The binder covered a patch of D-ribose pyranase from Vibrionaceae made up of a short stretch of strand, neighbouring helices and several loops. This surface mixed hydrophobic side chains with charged ones and exposed backbone.

Target sequence: MLKHIDPLLNAELLFALQNMGHGDRLAIVDANFPARSHAQFCHISLPGVNASQVLSSVLKHFPLDAFTETPMWIMAEDGSAQPTDAASDFFEVKRNSEEAKYSTELMDRQEFYTATRGCQLVISTNDMRPYACMILQKGVIFD

Starting binder, a nanobody numbered sequentially along its chain: EVQLVESGGGVVQPGGSLRLSCVASRIIIRNNIMAWYRQTPGNQRDWLATIVATGRTYYADSVKGRFTVSRDNAKNTVYLQMNSLRPEDTALYYCRDLDWDYWGQGTLVTVSS

This is the structural model for those sequences.
């Protein structure tokens, strides 16, 4: 445990987050997402938490990319682009974070699966809500 | 104080067209996901169309090919162009900012002979 660091961010996760560079992406995915088959680089499983809790904890320390149009994508429901229950929570988490100003885009489920293969980190959770997945693109820290 | 104000509703014959506008005040929508919904009495609001910040659009099957969502960031406005209107398109039409969960008060569209 470290002072000021969210306790959800264990040593393995902190190491993985620190190793990501500007423009690298991570995915936070629900309990049914095929994380092992889609994580090309690093897969960390966080049992006992949902995707919203992980997003909140990550956004305390993870800067979104200011140099791209869209540094965050939320998985869309098949056949629809209205927000799911999980997506609504993700918007609430983001709007209450320091990263509220950055754009968010929707991503179809199959496009999301493909995009996850390029992520440097895939964090799987026990979120049982359908479509409870998002991708973040790392920026830089400004002083 | 944040407001989304829909306009452009009215009475139109089947086969006709209308363009709805949604003007935002006290919030800049350039970077936000904007959507259109409609509601008939006694029913839940139905999602119709979404436009994301990059301009990519999505449509419900019931309106695909007939409705077009667009945005004009200089005017802080989102539009819904509705073509080939049918009586079942009669509803109260709402715009929504998905990022902040703001809703307009709606504009009524009536399609009848």
């Amino acid at each position: 445990m470290l002072k000021h660091i969210d306790p959800l961010l264990n040593a393995e996760l902190l190491f993985a987050l620190q190793n990501m560079g500007h423009g690298d992406r991570l995915a936070i995915v629900d309990a049914n997402f095929p994380a092992r088959s889609h994580a090309q680089f690093c897969h960390i499983s966080l049992p006992g938490v949902n995707a919203s809790q992980v997003l909140s904890s990550v956004l305390k320390h993870f800067p979104l990319d200011a140099f791209t149009e869209t540094p965050m994508w939320i998985m869309a429901e098949d056949g629809s682009a209205q927000p799911t229950d999980a997506a609504s929570d993700f918007f609430e988490v983001k709007r209450n974070s320091e990263e509220a100003k950055y754009s968010t885009e929707l991503m179809d489920r199959q496009e999301f699966y493909t995009a996850t293969r390029g992520c440097q980190l895939v964090i799987s959770t026990n979120d049982m809500r359908p479509y409870a997945c998002m991708i973040l693109q790392k920026g830089v820290i400004f002083d | 104080e944040v407001q989304l104000v829909e306009s452009g509703g009215g009475v139109v014959q089947p086969g006709g067209s209308l363009r709805l506008s949604c003007v935002a005040s006290r919030i800049i929508i350039r970077n936000n996901i904007m959507a259109w919904y409609r509601q008939t009495p006694g029913n839940q609001r139905d999602w119709l169309a979404t436009i994301v910040a990059t301009g990519r659009t999505y449509y419900a099957d019931s309106v695909k090919g007939r409705f077009t969502v667009s945005r004009d960031n200089a005017k802080n406005t989102v539009y819904l162009q509705m073509n080939s209107l049918r009586p079942e398109d009669t509803a109260l039409y709402y715009c929504r900012d998905l990022d902040w969960d703001y809703w307009g008060q709606g504009t009524l569209v009536t399609v009848s002979s």

At the outset, the binder's CDR2 lay along target strand residues E105 and L106, and its CDR1 reached target S103 and F91. CDR3 met the target helix bearing F91, K94 and R95, while framework residue W47 covered the target loop from S80 to Q82. All structures and binding effects described here were computed, and only experiments could confirm them. Each variant was built on the running best and compared with it.

The first variant, R to T at position 56 in CDR2, probably sank far below the starting design in affinity. Binder R56 had formed a salt bridge with target E111, and with threonine the complex could not be modelled reliably. A short, neutral side chain presumably could not replace that long reach to an acidic partner.

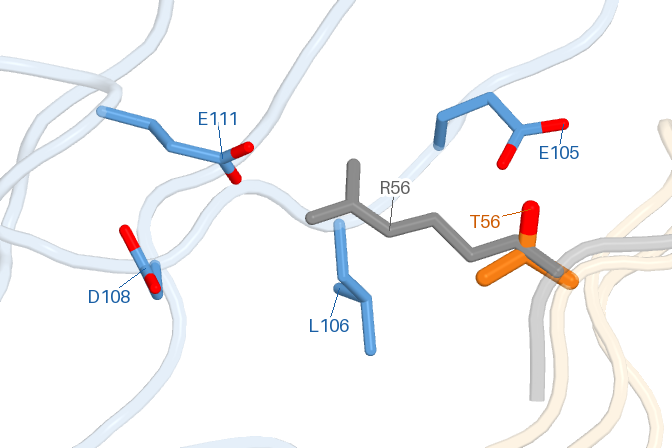
R to T at position 56 near target D108 and E111, with the old side chain gray, the new one orange and target residues blue. Each close-up shows one of several predicted models, with close polar atoms joined by dashes; the text goes by what most predictions agree on, which may be fewer bonds.

A to P at position 53 in CDR2 was expected to raise affinity. Alanine had only grazed target S103, whereas proline rested against it. Binder R56 also gained a salt bridge to target D108, and binder Y58 gained packing against target L106. Proline restricts the backbone and may have held the loop in a shape that suited its neighbours. This variant became the running best.

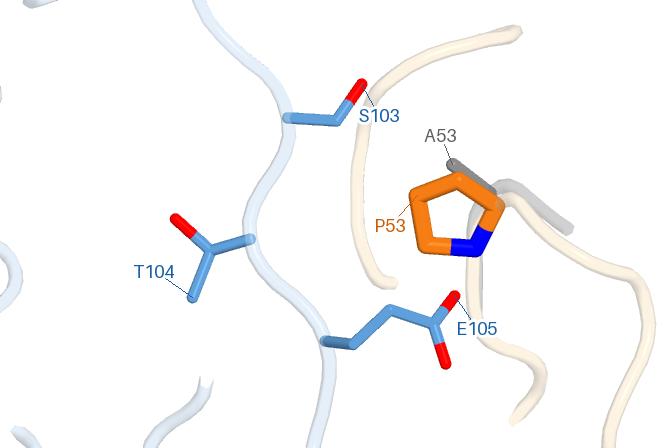
A to P at position 53, with target S103, T104 and E105.

With I to T at position 33 in CDR1, the binder was predicted to bind far more weakly than the running best. Isoleucine had nestled against target F91 and L106. Threonine traded both contacts for a hydrogen bond to the backbone of target T104, and two CDR2 contacts also lapsed. One polar bond was apparently poor compensation for uncovering two hydrophobic side chains.

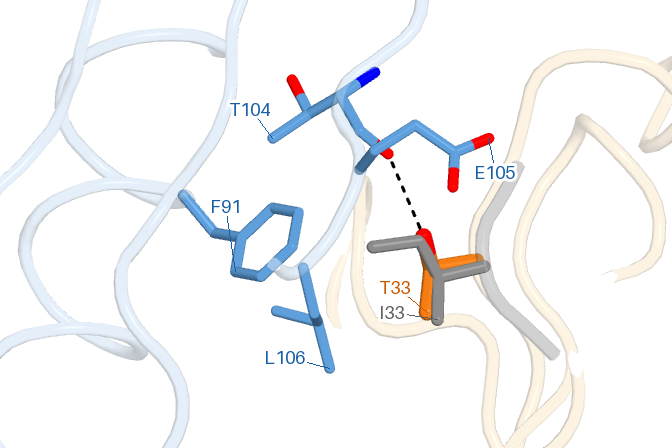
I to T at position 33, with target F91, T104 and L106.

The variant with V to R at position 52 in CDR2 probably fell far below the running best in affinity. Valine had fitted against target E105 and L106, but arginine yielded no dependable bound structure. Although the nearby glutamate might seem to invite a positive charge, there was likely too little room for so long a side chain.

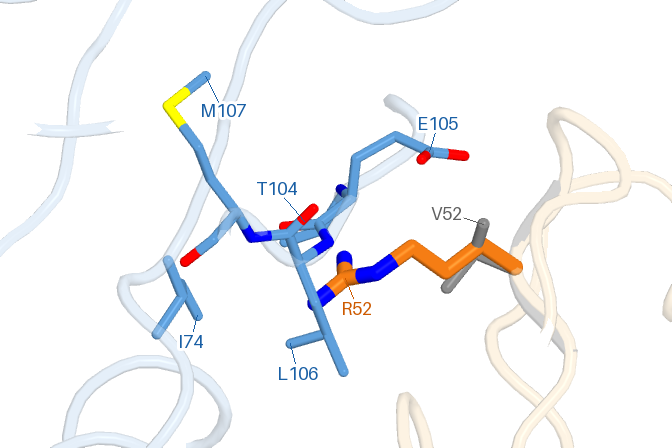
V to R at position 52, overlaid on the earlier design's pose, with target E105 and L106.

T to K at position 54 in CDR2 was expected to leave affinity about the same. Lysine kept the backbone hydrogen bond and packing with target E105 and also touched target E69, without forming a salt bridge. Threonine's side-chain hydrogen bond to E105 disappeared, as did a bond from binder N31 to target S103. Gains and losses seemed to cancel, and T54 stayed.

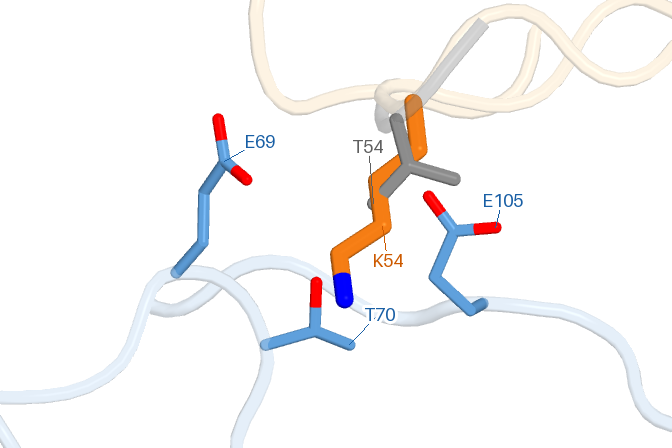
T to K at position 54, with target E69, T70 and E105.

A binder carrying V to K at position 52 was computed to bind far more weakly. As with arginine, no credible pose emerged to replace valine's fit against target E105 and L106. This second result strengthened the inference that long, positively charged side chains did not suit the site.

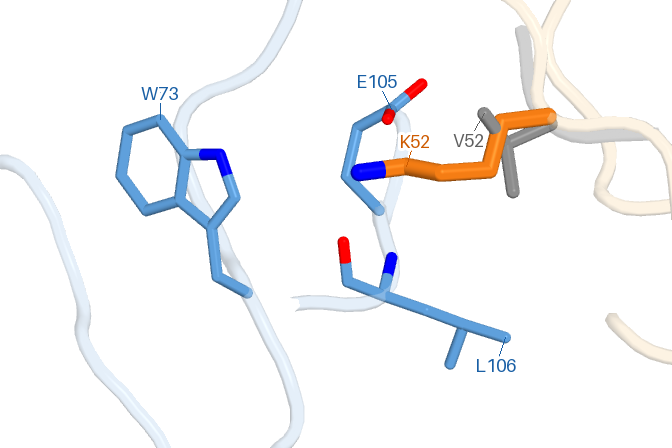
V to K at position 52, overlaid on the earlier design's pose, with target W73, E105 and L106.

Predicted affinity dropped steeply with T to Q at position 50 in CDR2. Glutamine preserved threonine's hydrogen bond to the backbone of target A81 but lost the packing against that residue. Binder W47 also let go of target S80, and binder V52 and Y58 lost touch with target L106. The longer side chain may have wedged the surfaces apart.

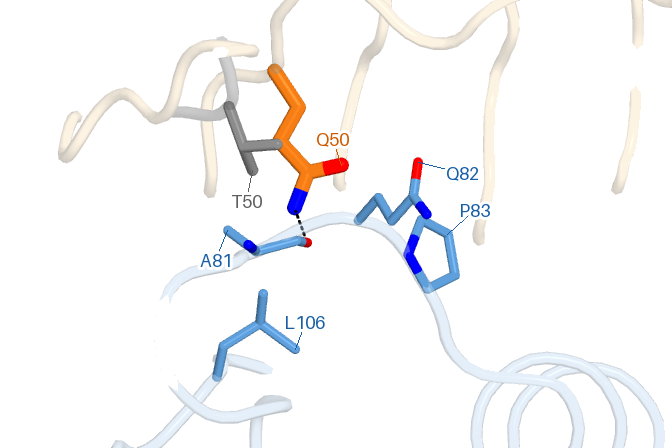
T to Q at position 50, with target A81, Q82 and L106.

T to N at position 50 was expected to leave affinity intact. Asparagine likewise kept the hydrogen bond to target A81 and lost the packing, but it spared the surrounding contacts. Since the two amides differ by one methylene, glutamine's cost probably came from its length. With no clear gain, T50 was retained.

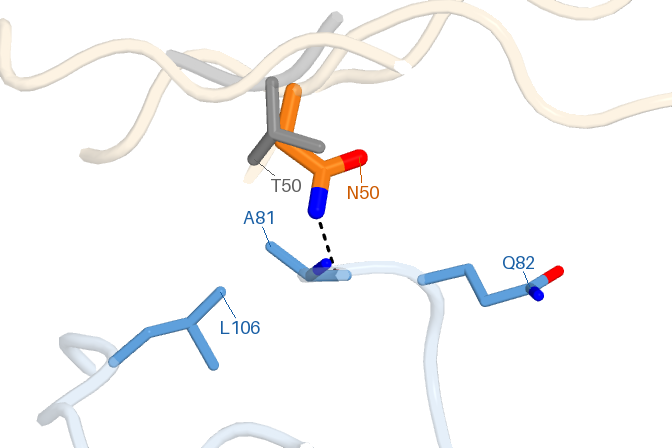
T to N at position 50, with target A81, Q82 and L106.

With L to I at position 98 in CDR3, the binder was predicted to bind more strongly. In the running best, leucine touched only target P83, whereas isoleucine reached both P83 and F91. Moving the branch closer to the backbone apparently improved the hydrophobic fit without adding bulk. The edit was carried forward.

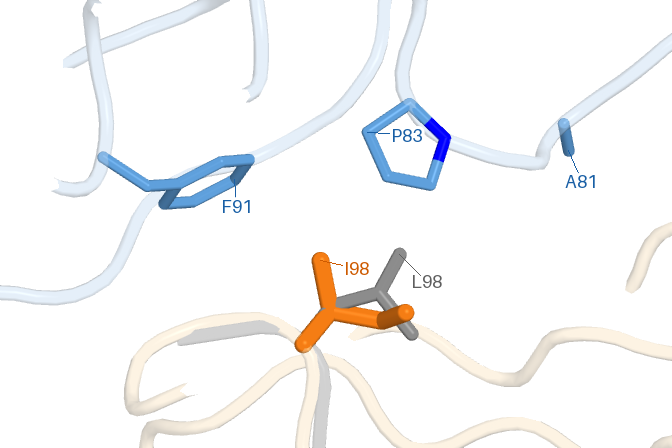
L to I at position 98, with target P83 and F91.

The variant with I to Y at position 98 probably stayed level with the new running best in affinity. Tyrosine kept the contacts with target P83 and F91, added one with Q82 and hydrogen bonded to the backbone of A81. The site evidently had room for a ring, but the extra contacts brought no clear benefit, so I98 remained.

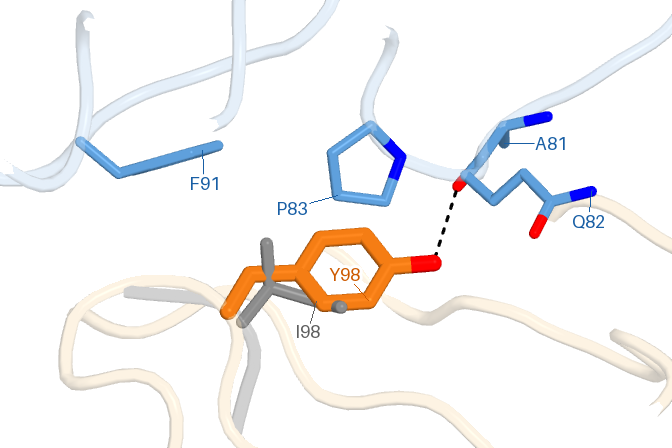
I to Y at position 98, with target A81, Q82, P83 and F91.

D to P at position 99 in CDR3 was expected to lower affinity. Proline still lay against target F91 and kept the backbone hydrogen bond to target R95, but it could not reproduce aspartate's salt bridge with target K94. Binder Y58 also lost its packing against target L106. The missing charge pair was a plausible cause.

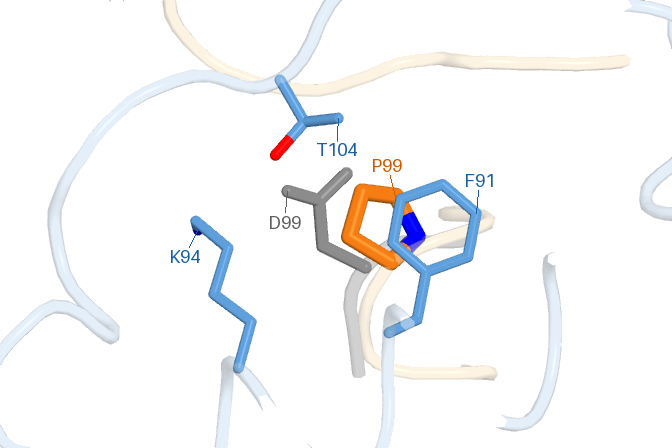
D to P at position 99, with target F91 and K94.

The next variant combined N to Y at position 31, T to E at position 50 and D to G at position 101, and it was predicted to bind far more weakly. Binder N31 had bonded to target S103, T50 had bonded to target A81, and D101 had only brushed target R95. No reliable complex was obtained after the edits. Glutamate resembles the glutamine tried at position 50 in length, but the loss could not be assigned to any single edit.

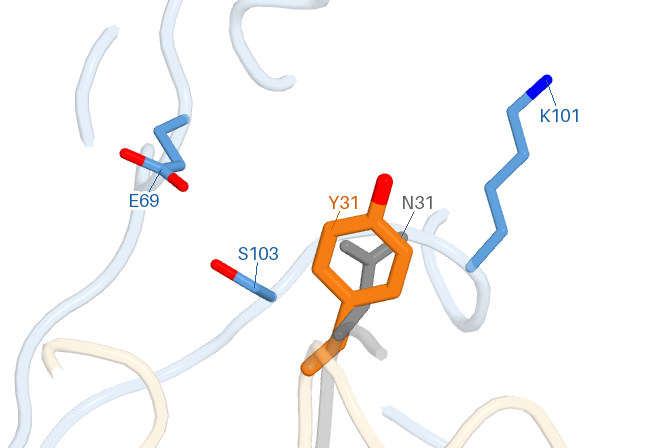
N to Y at position 31, with target E69, K101 and S103.

The affinity of the variant with D to Y at position 99 probably slipped below the running best. Tyrosine lay against target F91, K94 and R95 and made hydrogen bonds to K94, R95 and A100. Yet the salt bridge was gone, and binder N31, I33 and T50 each lost a contact. Together with the proline result, this suggested that a negative charge facing target K94 was worth more than extra neutral contacts.

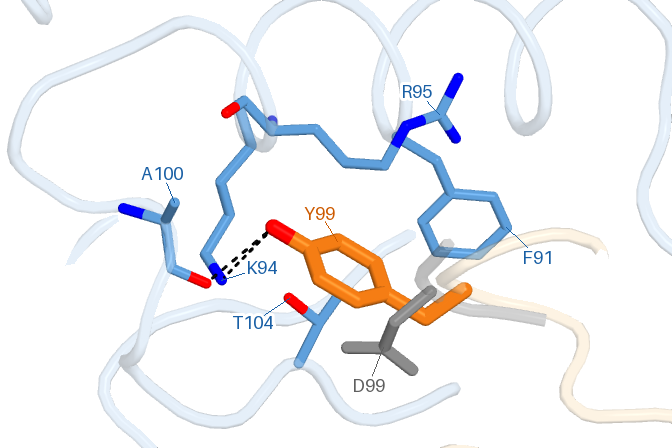
D to Y at position 99, with target F91, K94, R95 and A100.

V to T at position 52 was expected to raise affinity. Threonine, nearly the same shape as valine, kept the packing against target E105 and L106 and added a hydrogen bond to E105. Binder R56 gained a hydrogen bond to the backbone of target L106, and binder Y58 gained one to target D108, although binder I33 lost touch with target T104. Unlike arginine or lysine, threonine apparently offered the glutamate a partner without demanding more space. This variant became the running best.

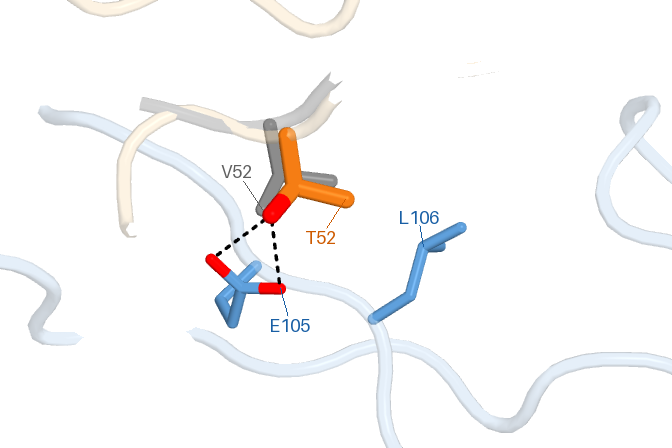
V to T at position 52, with target E105 and L106.

A binder with three CDR1 edits, I to V at position 29, N to R at position 31 and N to V at position 32, was computed to bind more strongly. Positions 29 and 32 made no lasting target contact before or after. Arginine at 31 kept only the backbone hydrogen bond to target S103, giving up asparagine's side-chain contacts. Meanwhile, binder R30 gained a salt bridge with target E69, and binder P53 settled against target T70. The loop may have shifted favorably, though no edit could be credited alone. All three were carried forward.

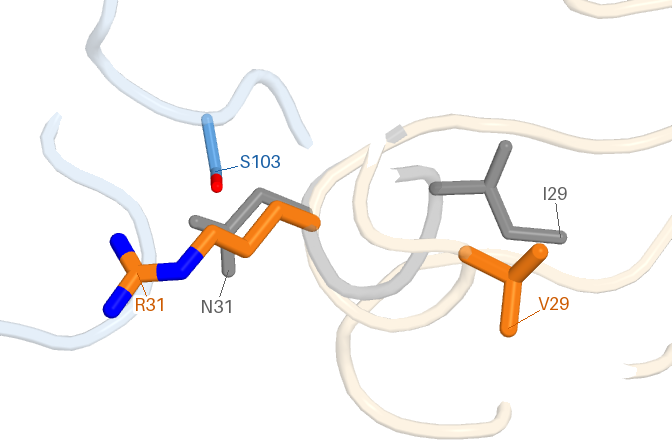
N to R at position 31 and I to V at position 29, with target S103.

The variant combining R to G at position 31, I to L at position 33 and T to S at position 50 probably sank below the running best in affinity. Glycine kept the backbone bond to target S103, and leucine still touched target F91 and L106, but serine scarcely reached target A81. Looser packing or a more flexible CDR1 could have contributed, and this variant could not separate them.

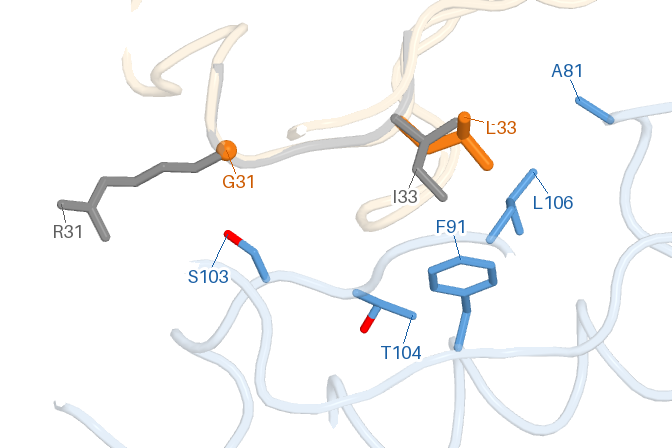
I to L at position 33 and R to G at position 31, with target F91, S103 and L106.

D to E at position 101 in CDR3 was expected to leave affinity essentially unchanged. Both acids made only glancing contact with target R95, so the longer side chain seemed to find nothing new to hold. D101 was kept.

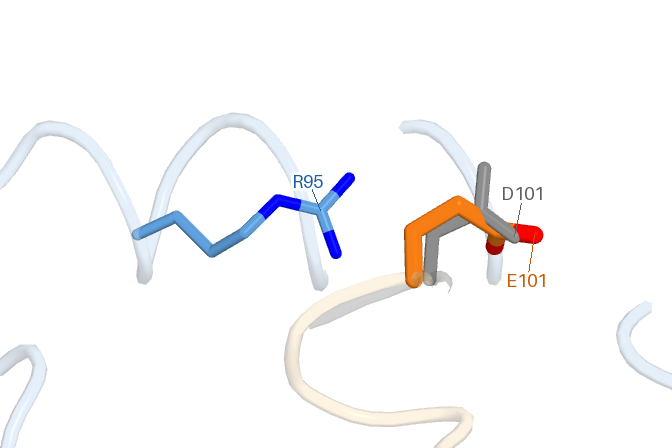
D to E at position 101, with target R95.

With W to P at position 100 in CDR3, the binder was predicted to bind more weakly. Tryptophan had covered target R95 and A100, while proline reached only R95. Binder D99 also exchanged its backbone hydrogen bond to target R95 for a salt bridge. That new pairing apparently did not offset the loss of the broad ring and the backbone bond.

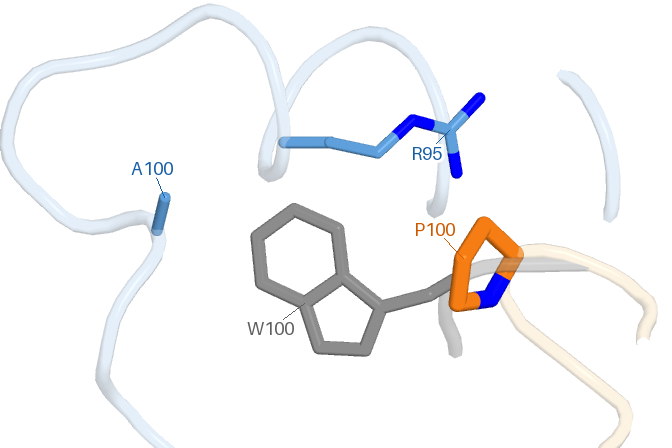
W to P at position 100, with target R95 and A100.

The best design overall therefore carried V29, R31, V32, T52, P53 and I98. It was predicted to bind far more strongly than the starting nanobody, with a confidently modelled interface.

Final sequence: EVQLVESGGGVVQPGGSLRLSCVASRIIVRRVIMAWYRQTPGNQRDWLATITPTGRTYYADSVKGRFTVSRDNAKNTVYLQMNSLRPEDTALYYCRDIDWDYWGQGTLVTVSS

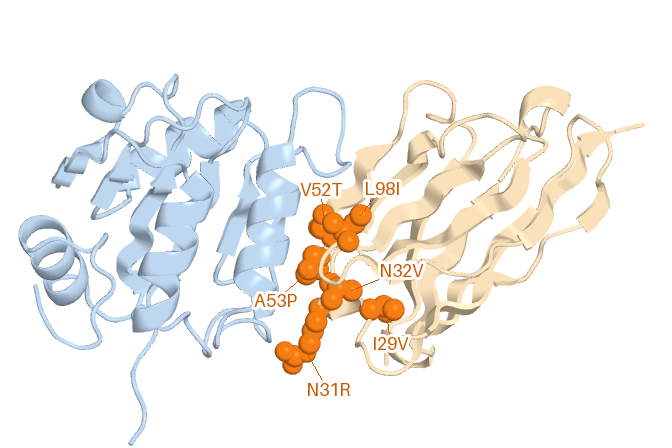
The final complex, with the target pale blue, the binder pale orange and side chains that differ from the start as orange spheres.

Against this target, the predictions favored hydrophobic cover for target F91, L106 and P83, supplied by isoleucine at binder positions 33 and 98, with tyrosine tolerated at 98. Along the target strand, they favored a compact hydrogen-bonding threonine at binder position 52 facing target E105, with proline beside it at 53. Binder position 50 suited a short polar residue, threonine or asparagine, against target A81. Around this core, the preferred design paired binder R56 with target E111, binder D99 with target K94 and binder R30 with target E69, and it laid binder W100 over target R95 and A100. Binder positions 54 and 101 accepted the substitutions tried. The predictions disfavored long side chains at binder positions 50 and 52, a small polar residue at 33, proline at 100, and loss of the charge at 56 or 99, even when new hydrogen bonds came in exchange.